# Shaping a nanobody against a Parcubacteria serine hydrolase

The starting design is a nanobody (VHH) that sits mostly against loops of its target, a serine hydrolase family protein from the Parcubacteria group. Every structure and binding verdict here comes from computation rather than measurement.

Target sequence: MKKRVFIIHGWGGSPEGGCLPWLKSKLEKNNFEVIAPQMPNTEEPKIREWVPHLSKLVGSVDENTFFVGHSIGCQAIMRYLEKTGGKTGGALYLAGWFVLENLPEEEIEIAREWTETPIDLEKVKDATKNHVLIISDNDPFGGFEKNKEMFSRLGAKIIILPGAEHIEDRQLPVALEEILRIAH

Starting design: EVQLVESGGGLVQPGGSLRLSCAASGFTFSGRYAIGWVRRAPGKGEELVARIYLFNSYTYYADSVKGRFTISADISKNTAYLQMNSLRVEDTAVYYCARYRAFGGPDDGNAIWGQGTLVTVSS

Computed backbone of the complex, before any changes:
Amino acid sequence: MKKRVFIIHGWGGSPEGGCLPWLKSKLEKNNFEVIAPQMPNTEEPKIREWVPHLSKLVGSVDENTFFVGHSIGCQAIMRYLEKTGGKTGGALYLAGWFVLENLPEEEIEIAREWTETPIDLEKVKDATKNHVLIISDNDPFGGFEKNKEMFSRLGAKIIILPGAEHIEDRQLPVALEEILRIAH
Amino acid sequence: EVQLVESGGGLVQPGGSLRLSCAASGFTFSGRYAIGWVRRAPGKGEELVARIYLFNSYTYYADSVKGRFTISADISKNTAYLQMNSLRVEDTAVYYCARYRAFGGPDDGNAIWGQGTLVTVSS
């Protein structure tokens, strides 16, 4: 059965941002089906829109289903995994977070929904054993130590990229390597 | 009409200095934006040289310019600057100012670009 990867972009973003199109291309060459949707209302993302949208796209989840998220896309994936009740093959979190410490004033209220609505880490942890966080030590939005600790509680493998800001590079070989590793 | 207009380019000898300006019109600098400088040398692709996040003044510099270039912004003048010191021949390029969204990634397809200003470093 062909393996599937869902790639979920960040706030205000699109499937064409950062390394996402490069990663999609590389995964397709490695015989994955890749679904990289445009998420709804990206300038004012809402849990009640993003999580059901992802759930509809995934349909029936199984251990041949994998996820890659960037920033708030990681939040959508974790909230989906919290609710699915099924098992997945794994999730890769690019610049994932549970807390944000530095935001423009205009975005604080939108982000509050995502930072203050709880995620049951035990349910997310139970959805797969293959969680991987790729995080930089100089993210402009802060929270490095707290987010690293929270992903450790999730059971994630943690990869630190020094100086990578919000992980917006056009290519990211370590992300490809980690998806291929967990999907083996 | 949203515009970014670069100025301050020119011919300079190696080791010299230039200060580029990026004046915005049609929108106001605010914490929702980051401003970047991207250069394109002849026959080469684009290189992000520097970026500043307006809400907290966080800065990024490419390794090739770190320690030599300084990005800044004056919100009251709606203008960003790139101070370029210790210039080298390989800094020769057209320099573009760009406006990005601050949170969510400045790499979206909605960045706004200026027309560019030429910097030539030669002896």

Numbering is sequential along each chain, not by an antibody scheme. In the binder's CDR1, R32 rests on target E106. In CDR2, R51 pairs with target E165 and E168, while aromatic side chains cover target P104 and P140. In CDR3, R101 forms salt bridges with target E43 and E107, and F103 nestles among target W11, W97, L100, L103 and F141.

Each candidate makes substitutions in the current lead, which is initially this design.

## 1. R32H and N56F

Problem: Is R32H with N56F an improvement or a regression in predicted binding?

Solution: A regression. In the lead, R32 touches target E106 and CDR2's N56 hydrogen-bonds to the backbone of target P140. Phenylalanine cannot make that bond, but the candidate has no reliable pose, and neither substitution can be singled out.

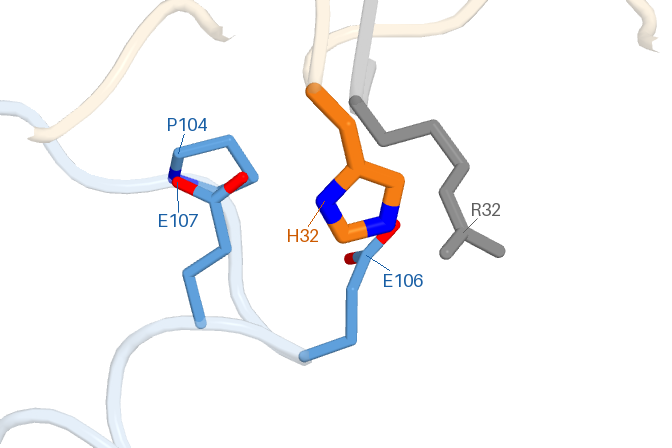
R32H near target P104, E106 and E107, with the old side chain gray, the new one orange and target residues blue. In every panel, a dashed line is a polar contact in that particular model; only those that persist from model to model count as bonds in the text.

## 2. F103L

Problem: Does the F103L candidate gain or lose predicted affinity?

Solution: It loses affinity. Leucine is hydrophobic but probably fills the space around target W11 and F141 less well than the ring. Its placement is too uncertain to confirm this.

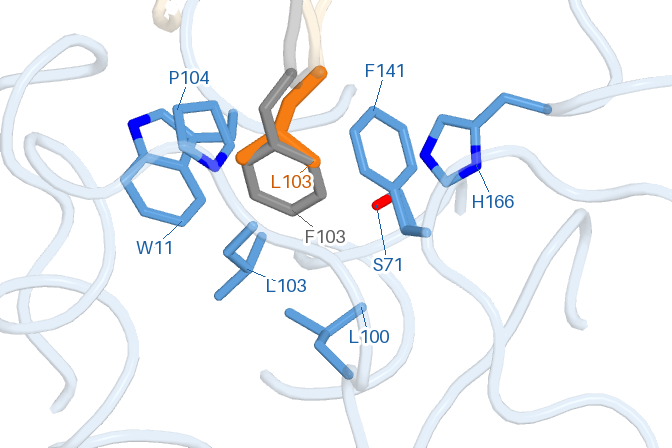
F103L among target W11, L100, L103 and F141.

## 3. Y58D and G104Y

Problem: Do Y58D and G104Y compromise modelled binding?

Solution: Yes, they do. CDR2's Y58 hydrogen-bonds to target N138 and lies against P140 and E165, while CDR3's G104 grazes target W11 and H70. An acid near E165 or crowding by the new tyrosine could be responsible, though no dependable pose emerges.

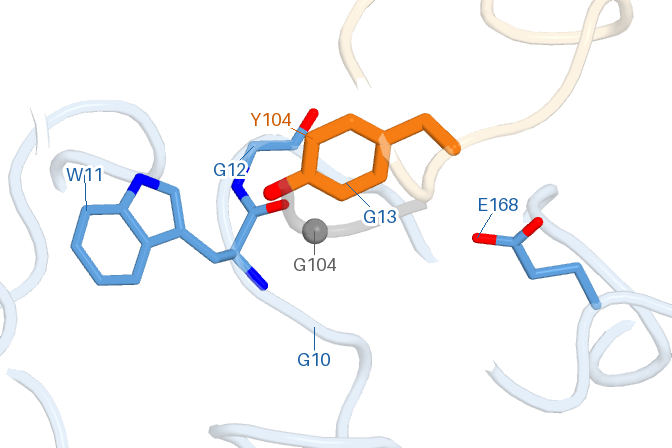
G104Y laid onto the earlier design's pose, near target W11, G12 and E168.

## 4. A102I

Problem: With A102I, is the binder expected to become less sticky toward the target?

Solution: No, it is predicted to be stickier, and this becomes the current lead. CDR3's alanine hardly reaches target P104 and F141, whereas isoleucine packs against both, plausibly burying more nonpolar surface. Binder R32 also gains a salt bridge to target E107, although contacts with target E168 and L100 lapse.

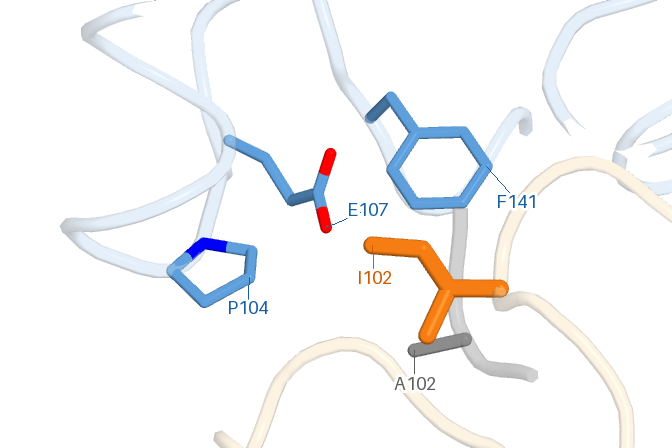
A102I beside target P104, E107 and F141.

## 5. Y58F and R101H

Problem: What do Y58F and R101H do to predicted binding?

Solution: They greatly enhance it, and both are carried forward. H101 gives up arginine's salt bridges but stays against target W11, G12 and E43, and it packs against and hydrogen-bonds to E107. Binder Y33 now bonds to target E43, and F103 regains target L100. Y58, by now touching only target P140, becomes a phenylalanine with no lasting contact. The compact histidine may suit this spot better, but the pairing leaves the credit unassigned.

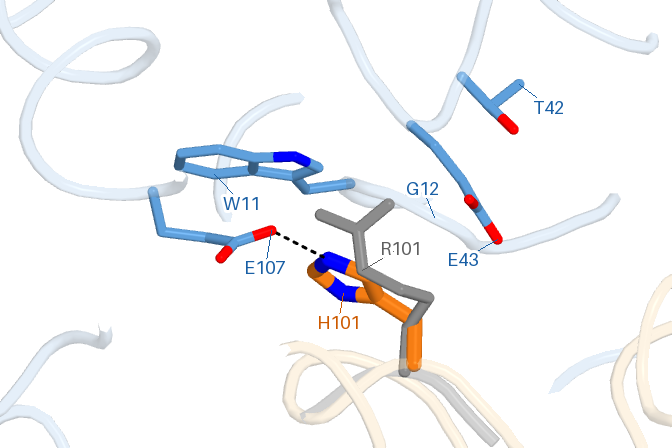
R101H among target W11, G12, E43 and E107.

## 6. R32K and N110S

Problem: Do R32K and N110S improve recognition of the target?

Solution: No, predicted recognition worsens sharply. Lysine still touches target E106 and E107 but lacks arginine's salt bridge to E107 and its bond to the E43 backbone. In CDR3, serine preserves N110's bond to the target G12 backbone. This suggests, without isolating it, that arginine's branched, charged tip matters.

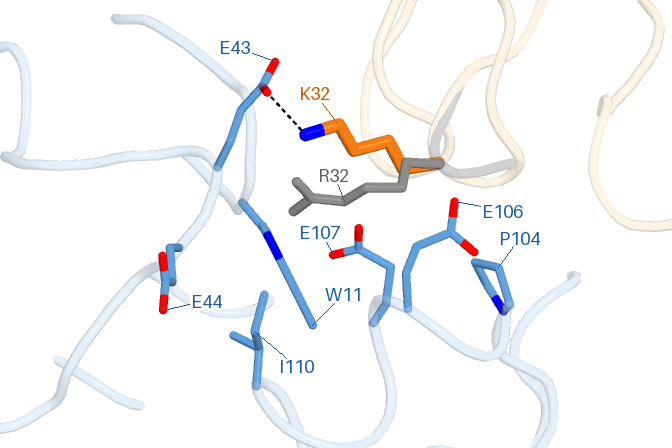
R32K near target E43, E106 and E107.

## 7. F103V

Problem: Is F103V an improvement or a regression over the current lead?

Solution: A large predicted regression. F103 here contacts target W11, L100, L103, F141 and H166. Valine cannot be placed with confidence and is probably too short to span this pocket.

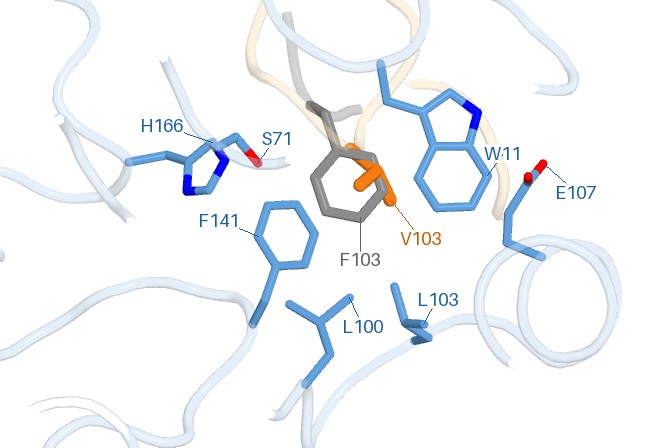
F103V among target W11, L100, F141 and H166.

## 8. F103Q

Problem: Does F103Q raise or lower computed affinity?

Solution: It lowers it. Glutamine still meets target W11 and F141 and adds a hydrogen bond to S71, but lets go of L100, L103 and H166. As with leucine and valine, the likely lesson is that this pocket prefers a broad aromatic ring.

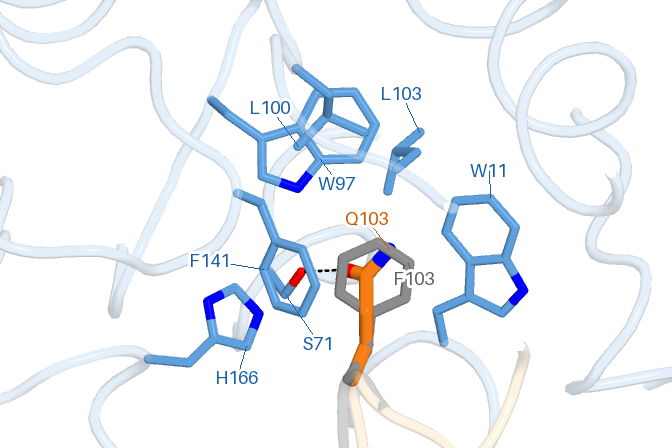
F103Q near target W11, S71 and F141.

## 9. D108N

Problem: Does D108N compromise binding relative to the current lead?

Solution: Yes, predicted binding weakens. CDR3's D108 hydrogen-bonds to both the backbone and side chain of target S14, while asparagine keeps only the packing against G13. Since the two are similar in size, the carboxylate's strength as an acceptor probably matters.

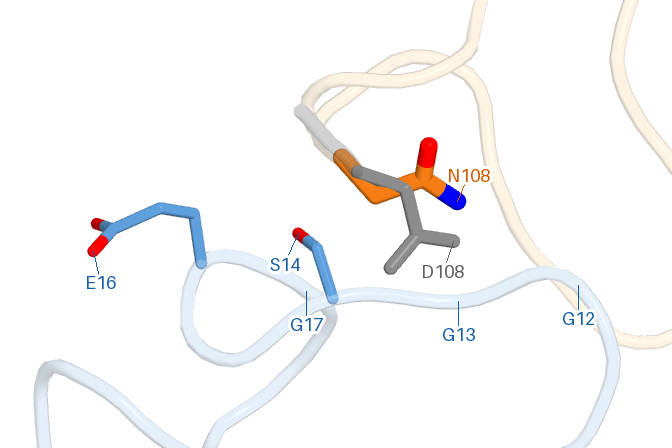
D108N beside target G13 and S14.

## 10. G105F

Problem: Does G105F make the modelled binder less sticky?

Solution: No, it is predicted to be stickier, and G105F joins the current lead. CDR3's glycine only brushes target E168, whereas phenylalanine lies against G17, G18, H70 and E168, apparently filling unused space. Nearby, binder D107 gains contact with target G17 and a bond to the G18 backbone.

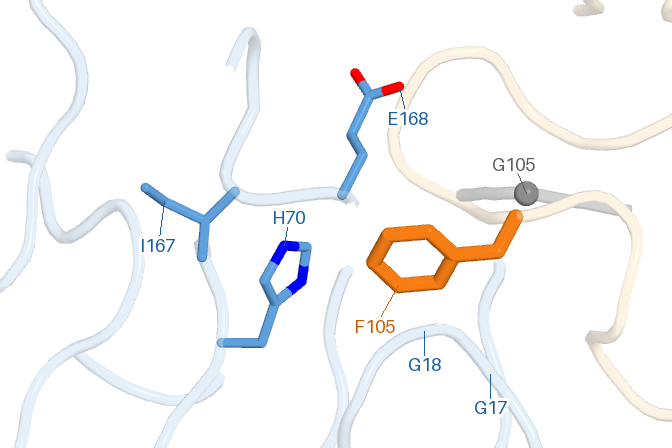
G105F among target G17, G18, H70 and E168.

## 11. F105Y and N110Q

Problem: How do F105Y and N110Q affect predicted binding?

Solution: They severely impair it. Tyrosine keeps the ring's packing and adds hydrogen bonds to target H70 and the I167 backbone. However, the longer glutamine loses the bond to target G12, and the binder's framework E46 loses a salt bridge to target R170. New hydrogen bonds need not repay disruption elsewhere, and either substitution could be at fault.

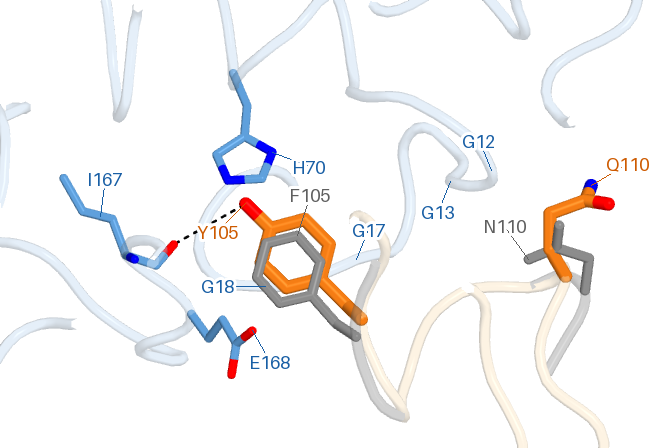
F105Y and N110Q with target G12, H70, I167 and E168.

## 12. D107P and D108I

Problem: Do D107P and D108I confer better recognition?

Solution: No, computed recognition is far worse. Proline abandons D107's bond to the target G18 backbone and its salt bridge with R170. Isoleucine trades D108's bonds to target S14 for packing against E16. These target loops seem to need polar partners, and new contacts elsewhere do not compensate.

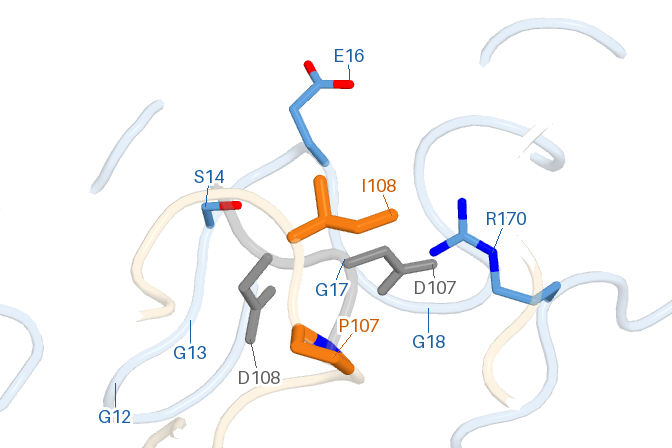
D107P and D108I near target S14, E16, G18 and R170.

## 13. D107T

Problem: For predicted binding, is D107T a step forward or back?

Solution: Neither; it performs on par, and the lead keeps D107. Threonine loses the salt bridge but still touches target R170 and hydrogen-bonds to the backbones of E16 and G18. Backbone bonding can apparently stand in for charge here.

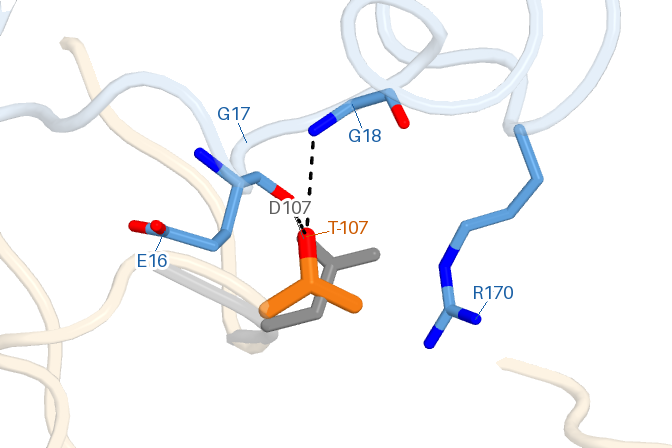
D107T beside target E16, G18 and R170.

## 14. F55I and N110Y

Problem: Does the candidate with F55I and N110Y gain or lose affinity?

Solution: It loses a great deal of predicted affinity. CDR2's F55 covers target N102, L103 and P104, while isoleucine reaches only P104. Y110 rests on target S14 and Q38 instead of bonding to G12, and binder Y33 releases target E43. Both substitutions may contribute.

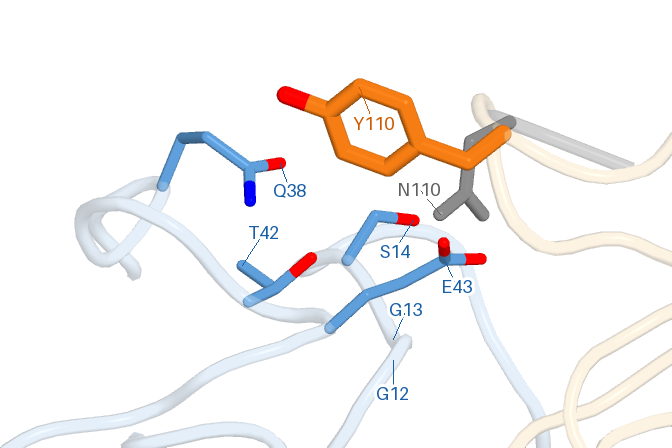
N110Y near target G12, S14 and Q38.

## 15. Y53V and H101Y

Problem: Do Y53V and H101Y compromise modelled binding?

Solution: Yes, badly. In CDR2, valine loses Y53's hold on target P140 and F141. Y101 hydrogen-bonds to target W11 and E107 but leaves E43, as do binder R32 and Y33. Lost aromatic packing and a disturbed network around that glutamate are both plausible causes.

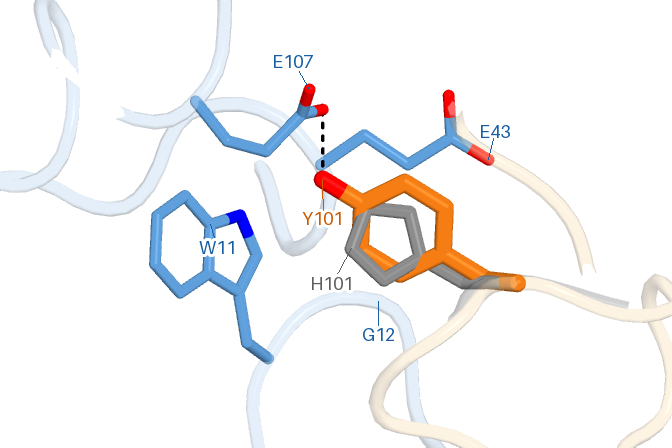
H101Y among target W11, G12, E43 and E107.

## 16. D108G

Problem: With D108G, does the binder become less sticky?

Solution: Yes, it is predicted to be less sticky. Glycine merely skims target S14, E16 and G17, and a new bond from binder N110 to target T42 does not make up the difference. Like asparagine and isoleucine, glycine forfeits the bonds to S14, which supports their importance.

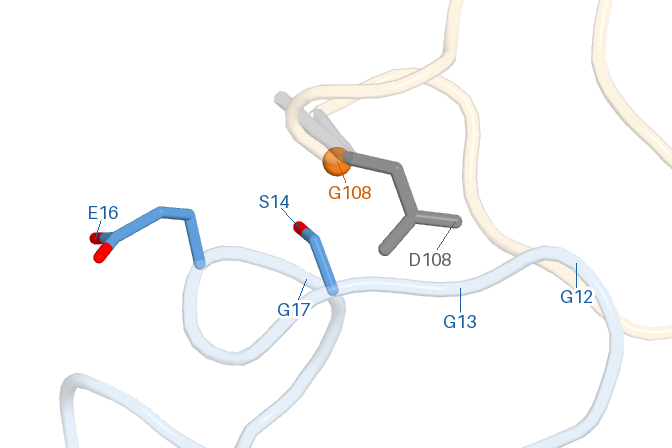
D108G beside target S14, E16 and G17.

## 17. I102M and G104M

Problem: What do I102M and G104M do to computed binding?

Solution: They impair it. M102 adds target L103 to isoleucine's contacts, and M104 presses on target G10, W11 and G13, where glycine only grazes W11. Yet binder H101 loses packing against target E43 and E107, and Y60 leaves target E165. The added bulk may nudge established contacts out of place.

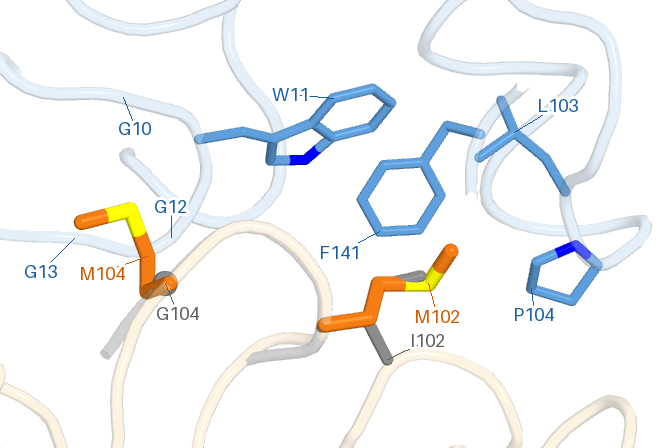
I102M and G104M with target G10, W11, L103, P104 and F141.

## What this target wants from a binder

The best design is candidate 10, which carries Y58F, R101H, A102I and G105F. Its predicted binding is far better than the start's, and its interface is modelled with confidence.

Final design: EVQLVESGGGLVQPGGSLRLSCAASGFTFSGRYAIGWVRRAPGKGEELVARIYLFNSFTYYADSVKGRFTISADISKNTAYLQMNSLRVEDTAVYYCARYHIFGFPDDGNAIWGQGTLVTVSS

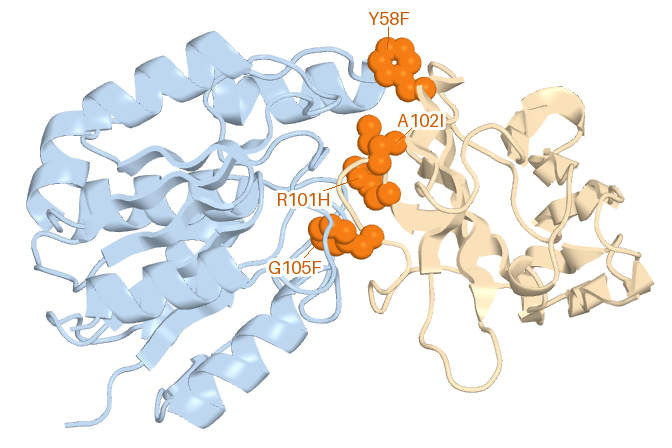
The final complex, with the target pale blue, the binder pale orange and side chains that differ from the start as orange spheres.

The predictions favor a CDR3 with a hydrophobic center: I102 against target P104 and F141, F103 in the pocket beside target W11, and F105 over target G17, G18 and H70. Around it they favor short polar side chains, with D108 bonding to target S14, and aspartate or threonine at 107 bonding to the target G18 backbone.

Evidence from paired substitutions is less direct. It supports H101 and R32 facing the target's acidic E43 and E107, N110 at the target G12 backbone, and aromatic Y53 and F55 over target P140 and P104, respectively.

The predictions argue against replacing the ring at binder position 103 or the carboxylate at 108 and, more tentatively, against enlarging G104 or N110. Extra contacts appear most useful when they fill empty space and leave the surrounding polar network intact.